User: The target is a WYL domain-containing protein from Erysipelotrichales.

Target sequence: MQDIRKLDTSADALRNSFDPYAYSKTKMYMYSGEPVAVFLRCHKMILNDVIDQFGQEIILQETKDSDYFIARIYSTETGIMYYAMQYALYCEILEPSELRERVRNNLRKALSVYEKDKA

Starting antibody Fv, numbered sequentially along each chain: VH: QVQLVQSGGEVKKPGASVKVSCKASGYTLSGRSISWVRQAPGQGLEWMGWIFSLGGIAKYAQKVQGRVSMTIDTHTSTANMELRSLRSDDTAVYYCAKGLLFGVDVDDVDNEVVWGQGTTVTVSS VL: DVVMTQSPLSLPVTLGQPASISCRSSQSLLLGKNYNFLSWFQQRPGQSPRRLIYKASDRDSGVPDRFSGSGSGTDFTLKISRVEAEDVGVYYCMQDVRLPVTFGGGTKVEIK

Modelled complex:
Amino acid sequence: MQDIRKLDTSADALRNSFDPYAYSKTKMYMYSGEPVAVFLRCHKMILNDVIDQFGQEIILQETKDSDYFIARIYSTETGIMYYAMQYALYCEILEPSELRERVRNNLRKALSVYEKDKA
Amino acid sequence: QVQLVQSGGEVKKPGASVKVSCKASGYTLSGRSISWVRQAPGQGLEWMGWIFSLGGIAKYAQKVQGRVSMTIDTHTSTANMELRSLRSDDTAVYYCAKGLLFGVDVDDVDNEVVWGQGTTVTVSS
Amino acid sequence: DVVMTQSPLSLPVTLGQPASISCRSSQSLLLGKNYNFLSWFQQRPGQSPRRLIYKASDRDSGVPDRFSGSGSGTDFTLKISRVEAEDVGVYYCMQDVRLPVTFGGGTKVEIK
């Protein structure tokens, strides 16, 4: 993990300060690629983590199931794919559908790693 | 029936603060969001910000950043917007609204937009 | 900020005739292939706004089918096929693709 307290700004006004939004943005841009809008369906158990990770332009929307919420976030495609794999039990990509399919296929492959005795 | 009922109009002097309340009925604010929009006399609509009831997250328009605070109290089903250091150009009708921000259109999402009736705030010396 | 520009600012219309309102954005409102984050609102005199259209072209529940929205990306149109007396008011487009949410300046529809 890179030293995330090292900001690109050199302005004296930012001396000795920690900006959590700049930190989050830096962490997300560790993965190459243009940010895209992503819609996630999340279990509320991960709410604080979703806000911590993607909070700069996050919009949250309620669902009929009170245990879940929908987040619209901006992330690189690589970043969100890793996030969705890490939180696969609690998080589903709804859009873009191409990313949703990539995660679904990766989860299938991951499962097969644990089931090769059946093959 | 879902309704948002706002507090009554107020007259304030420059430098004062105002707190506009927005009470939801027919629906809970837990897991929900409220937007605030204002409209100066004879002018268009201006978005002020948005707050989600969980996680303590709110986003404010830059023009009012530092002077505005938004809260949701889920026990009383009431959203509040406080605007401090009032100026004459803060004279407006202030609206609360649910569902204003469009999300993904899926089966389990409530896509209804409901506006409060508006609260007139007049700032004059 | 995304700048929303409406035209015309004032639109006098004869009852029963069509009306057309244009909205342009300074950047694309399209996310993915199908989601245009553009909504149209009507504000009748003395009333709160009411959403007519979301997703550029989807009518909200209870909105008469004489209202239609079209366009994608940066150029959008609201049409009223046959203007009725109750359609008098100010119409606003709104984007929520990026924060802050921004509105167009409004188009005042009047019966001439």

Model: All structures and outcomes here are a structural model's predictions, plausible but unverified by measurement.

User: Does heavy-chain G31N improve recognition of the target?

Model: No, predicted recognition is essentially unaffected, so the starting design remains the current lead. In CDR-H1, the glycine only grazes target E62. Asparagine adds a hydrogen bond to the target's S66 backbone, without a clear benefit.

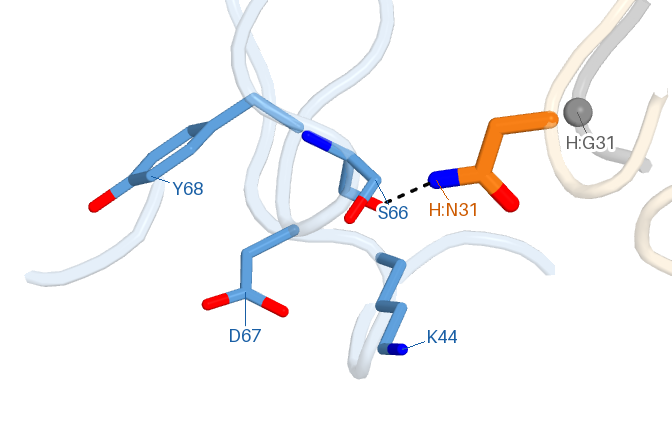
Heavy-chain G31N near target K44 and S66, with the old side chain gray, the new one orange and target residues blue. The close-ups each come from a single predicted structure, whose polar contacts are dashed; the text goes by what most predictions agree on, which may be fewer bonds.

User: Is the design with heavy-chain Y27F, G31D and L101F predicted to be the better binder?

Model: No, it is predicted comparable and is set aside. Position 27 makes no lasting contact either way, while the new aspartate forms a salt bridge with target K44. In CDR-H3, phenylalanine keeps leucine's packing against target I59 and adds a backbone hydrogen bond to Q61.

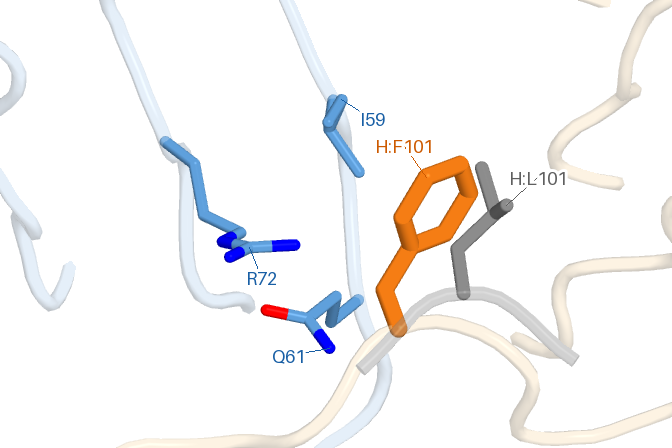
Heavy-chain L101F beside target I59, Q61 and R72.

User: Does light-chain F37L strengthen or weaken the complex?

Model: Neither, in the model, so it is not kept. This CDR-L1 phenylalanine rests against target F39 and R72, whereas leucine reaches only F39. A smaller hydrophobic side chain seems sufficient.

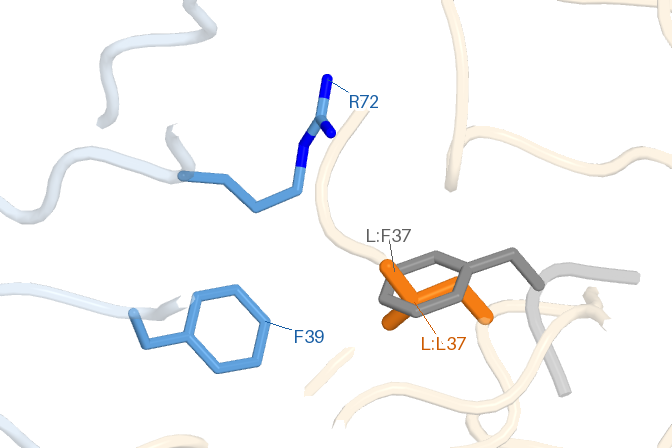
Light-chain F37L beside target F39 and R72.

User: Tell me whether heavy-chain G103Q with light-chain L31P and V97L gains or loses affinity.

Model: It gains predicted affinity and becomes the current lead. Light-chain position 31 moves from target A37 to Y74. In CDR-L3, leucine keeps the backbone hydrogen bond to target R72 and trades the one to Y74 for packing. Heavy-chain Q103 just brushes target F39, where glycine had no stable contact. Nonpolar cover for Y74 may help, but no change can be credited alone.

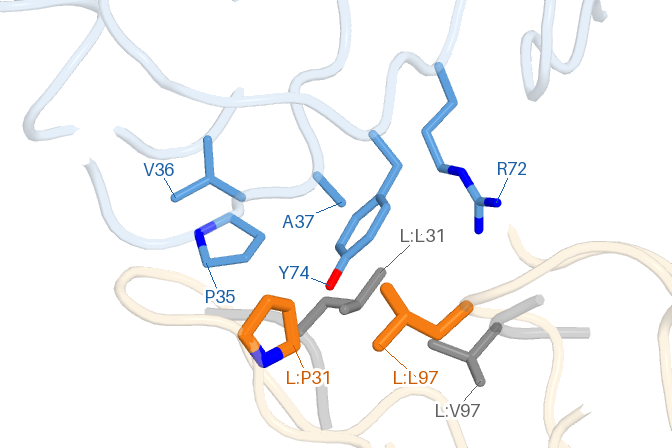
Light-chain V97L and L31P near target A37, R72 and Y74.

User: Does light-chain P31W confer improved recognition?

Model: No, predicted recognition worsens, and proline stays. Tryptophan leaves target Y74 to lie against A37, F39, E95 and P96, hydrogen bonding to the A37 backbone. Its bulk may displace the loop, since light-chain G32 loses its backbone bond with target P35 and light-chain K33 loses its salt bridge with target E77.

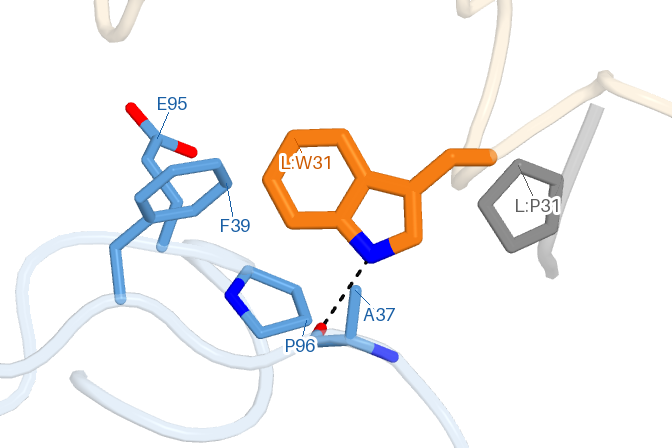
Light-chain P31W near target A37, F39, E95 and P96, with the old binder overlaid on the new pose.

User: Is heavy-chain L101Y predicted to bind better?

Model: Yes, it is predicted better and is carried forward. Tyrosine lies against target I59 just as leucine does, and heavy-chain W50 gains packing with target I58. The larger ring may fit this strand more snugly, though its own contacts do not explain the gain.

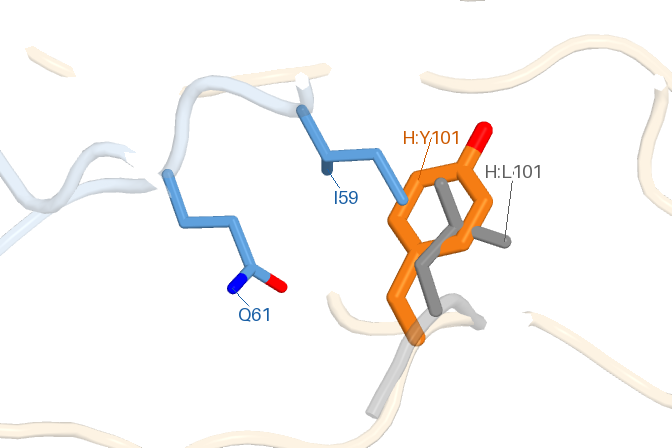
Heavy-chain L101Y beside target I59 and Q61.

User: Do heavy-chain G31F, F52R and Y101R strengthen or weaken the complex?

Model: They weaken the modelled complex greatly and are discarded. The binder shifts, and the new phenylalanine settles against target L47, L60, Q61 and E62. In CDR-H2, arginine 52 keeps target L60 but gives up Q61 and F69 for hydrogen bonds to the Q56 and I58 backbones. Arginine 101 keeps target I59 but brings a positive charge close to R72. Lost aromatic packing and repulsion could both contribute.

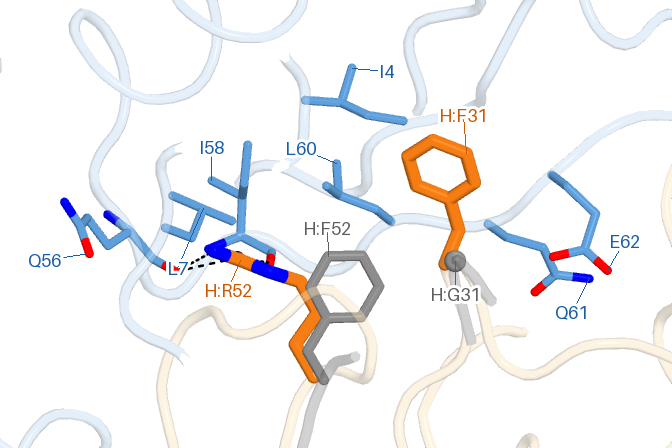
Heavy-chain F52R and G31F near target Q56, I58, L60, Q61 and E62, with the old binder overlaid on the new pose.

User: Does affinity rise or fall with heavy-chain Y101L and V104P plus light-chain K33Y?

Model: Predicted affinity falls, so the current lead stands. Leucine still touches target I59, but undoes a favorable change. Proline keeps valine's contacts with target F39 and E95 and loses L94. Light-chain Y33 replaces the salt bridge to target E77 with hydrogen bonds to E77 and R102, and removes a positive charge near R102. The reversal at heavy-chain 101 may account for some of the loss.

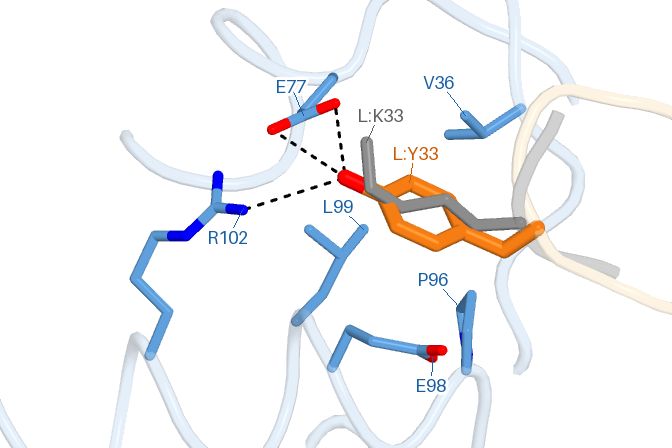
Light-chain K33Y among target V36, E77, P96, E98, L99 and R102.

User: On the current lead, does heavy-chain G31N improve recognition?

Model: Yes, predicted recognition improves, and the change is kept. Asparagine again bonds to the target's S66 backbone, which glycine does not, while heavy-chain D108 loses its links to target R41 and K64. The same bond brought no benefit in the starting design, so the effect seems to depend on the other changes; the contacts do not show how.

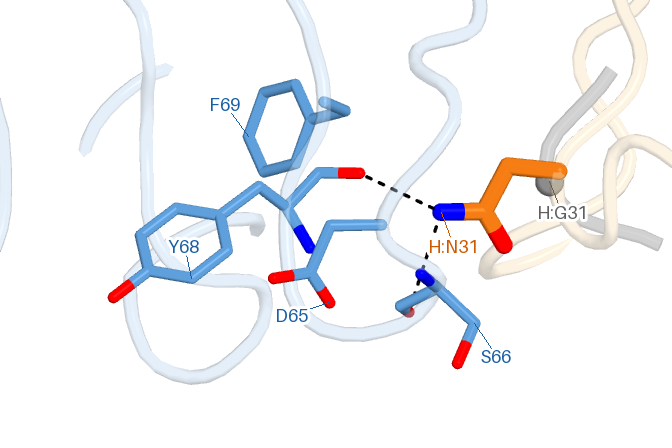
Heavy-chain G31N near target D65, S66 and F69.

User: Is heavy-chain I57R predicted to be the better binder?

Model: No, it is predicted comparable and is not adopted. This CDR-H2 isoleucine contacts target L60. Arginine instead runs along the target helix at L47 and I51 and hydrogen bonds to N48, apparently an even trade.

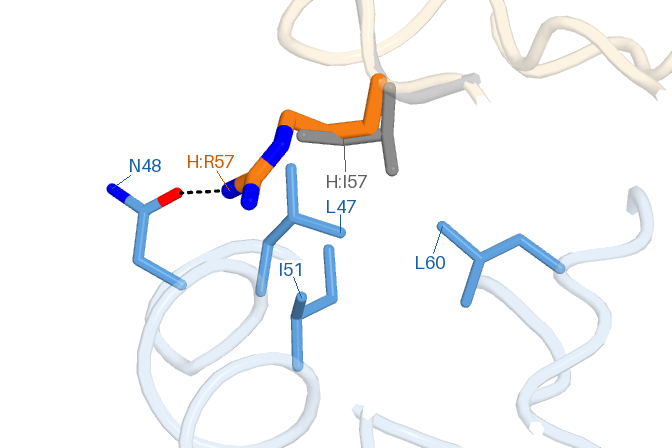
Heavy-chain I57R beside target L47, N48, I51 and L60.

User: Does light-chain L99I strengthen or weaken the complex?

Model: It is predicted to do neither, so leucine stays. Isoleucine loses packing against target E57 but preserves the backbone hydrogen bond to it and the contact with I59. Either hydrophobic shape seems to serve.

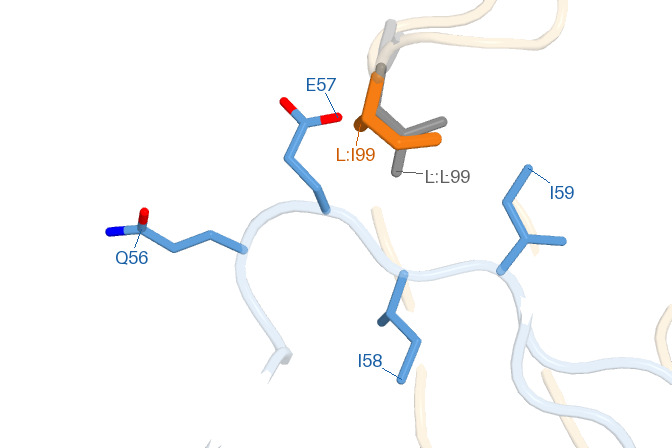
Light-chain L99I beside target E57 and I59.

User: Is affinity gained or lost with heavy-chain F52Y and F102K plus light-chain F37R?

Model: Much predicted affinity is lost, and the design is dropped. The binder shifts, with tyrosine retaining target L60 and F69 but not Q61. Lysine forms a salt bridge with target E62, where phenylalanine only skimmed F39 and Q61. Light-chain R37 keeps target F39 but loses A37. More polar groups may suit the hydrophobic patches poorly, though no single cause is isolated.

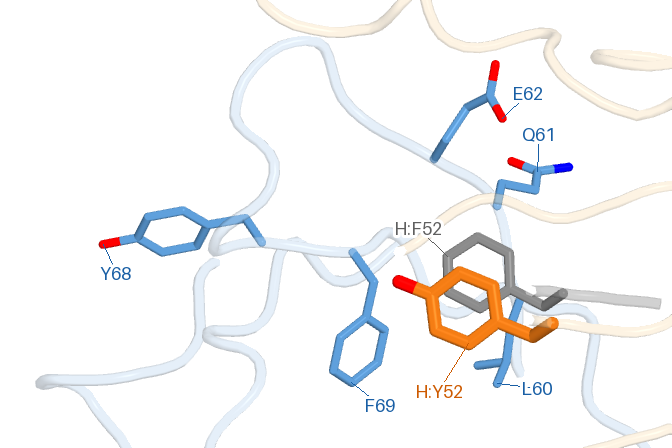
Heavy-chain F52Y near target L60, Q61 and F69.

User: Does light-chain L97E confer improved recognition?

Model: No, modelled recognition worsens, so leucine is retained. Glutamate hydrogen bonds to target Y74 but gives up the packing against it and the backbone bond to R72. This suggests that nonpolar contact with the ring is worth more than the new polar links.

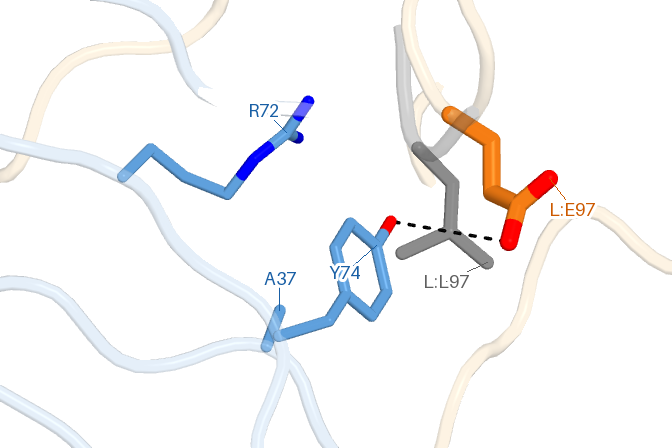
Light-chain L97E beside target R72 and Y74.

User: Is heavy-chain G55A with light-chain F37E and L97I predicted to bind better?

Model: No, it is predicted far worse and is not kept. Alanine, like glycine, scarcely reaches target L47. Glutamate forms a salt bridge with target R72 but abandons A37 and F39, and isoleucine keeps the backbone bond to R72 without packing against Y74. Uncovering both target aromatic rings plausibly outweighs the new charge pair.

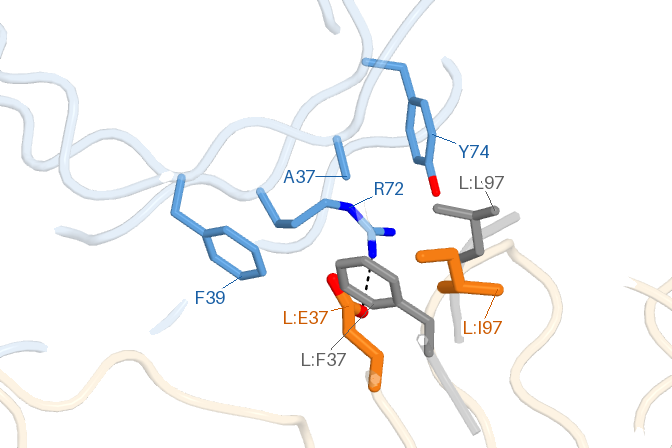
Light-chain L97I and F37E near target A37, F39, R72 and Y74.

User: Do heavy-chain I57K, F102Q and V104P strengthen or weaken the complex?

Model: They strengthen the predicted complex, making this the current lead. Lysine reaches target L47, I51 and N48 as arginine did, yet also keeps L60. Glutamine turns a glancing contact into a backbone hydrogen bond to target Q61. Proline adds target I70 to valine's F39, L94 and E95. It also appeared in a weaker design, so credit belongs to the combination.

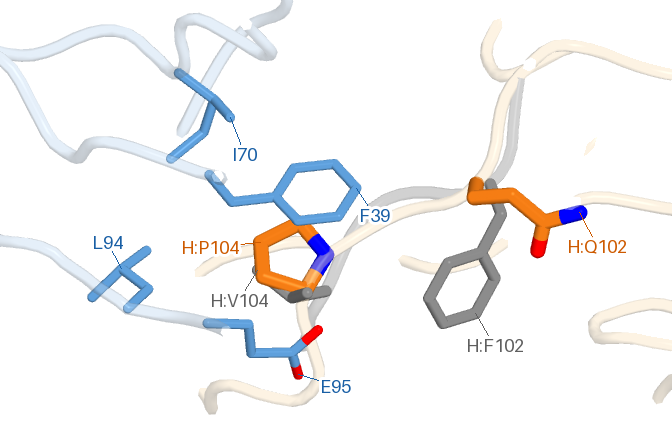
Heavy-chain V104P and F102Q near target F39, I70, L94 and E95.

User: Tell me whether heavy-chain F52W, K98G and P104A gain or lose affinity.

Model: They lose a great deal of predicted affinity and are discarded. Tryptophan keeps target L60 and F69 but swaps Q61 for L47. Glycine removes lysine's salt bridge with target E62, and alanine retains only F39 from proline's patch. Shortening both CDR-H3 side chains may cost more than the larger ring can supply.

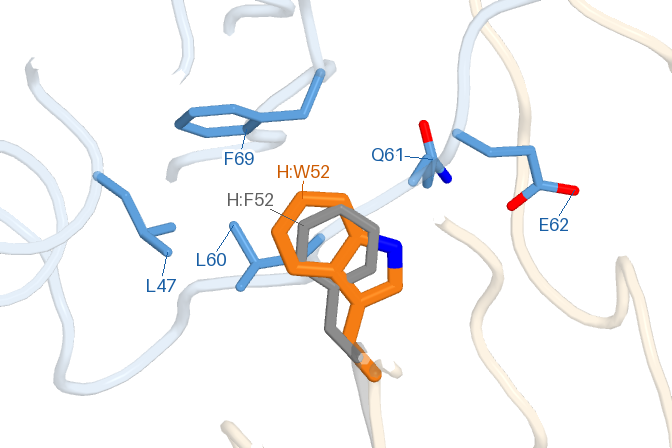
Heavy-chain F52W near target L47, L60, Q61 and F69.

User: Which design is best overall, and what does this target want?

Model: The best carries heavy-chain G31N, I57K, L101Y, F102Q, G103Q and V104P with light-chain L31P and V97L. It is predicted to bind far better than the start, with a confidently modelled interface.

Final sequence: VH: QVQLVQSGGEVKKPGASVKVSCKASGYTLSNRSISWVRQAPGQGLEWMGWIFSLGGKAKYAQKVQGRVSMTIDTHTSTANMELRSLRSDDTAVYYCAKGLYQQPDVDDVDNEVVWGQGTTVTVSS VL: DVVMTQSPLSLPVTLGQPASISCRSSQSLLPGKNYNFLSWFQQRPGQSPRRLIYKASDRDSGVPDRFSGSGSGTDFTLKISRVEAEDVGVYYCMQDLRLPVTFGGGTKVEIK

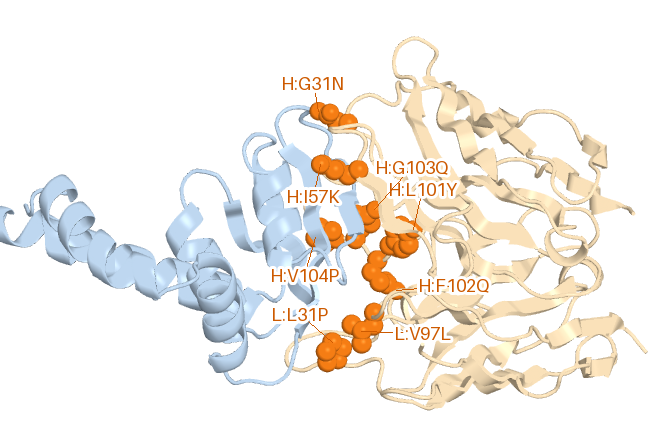
The final complex, with the target pale blue, the binder pale orange and side chains that differ from the start as orange spheres.

The predictions favor hydrophobic cover of the target's strands. Heavy-chain W50, F52 and Y101 cover the region of target I58 to Q61 and F69, and heavy-chain P104 sits against F39, I70 and L94. The light chain supplies hydrophobic residues at 37 for target F39, at 97 for Y74 and at 99 for I59, with leucine tolerated at 37 and isoleucine at 99.

Around this core, the favored design has heavy-chain N31 bonding to the target's S66 backbone and a long heavy-chain K57 reaching N48. Salt bridges join heavy-chain K98 and D108 to target E62 and R41, and light-chain K33 and R98 to target E77 and E57.

The predictions argue against tryptophan at light-chain 31 and glutamate at light-chain 97. Less certainly, because these changes came in groups, they disfavor replacing heavy-chain F52, placing a charge at light-chain 37 or heavy-chain 101, and shortening heavy-chain 98 and 104.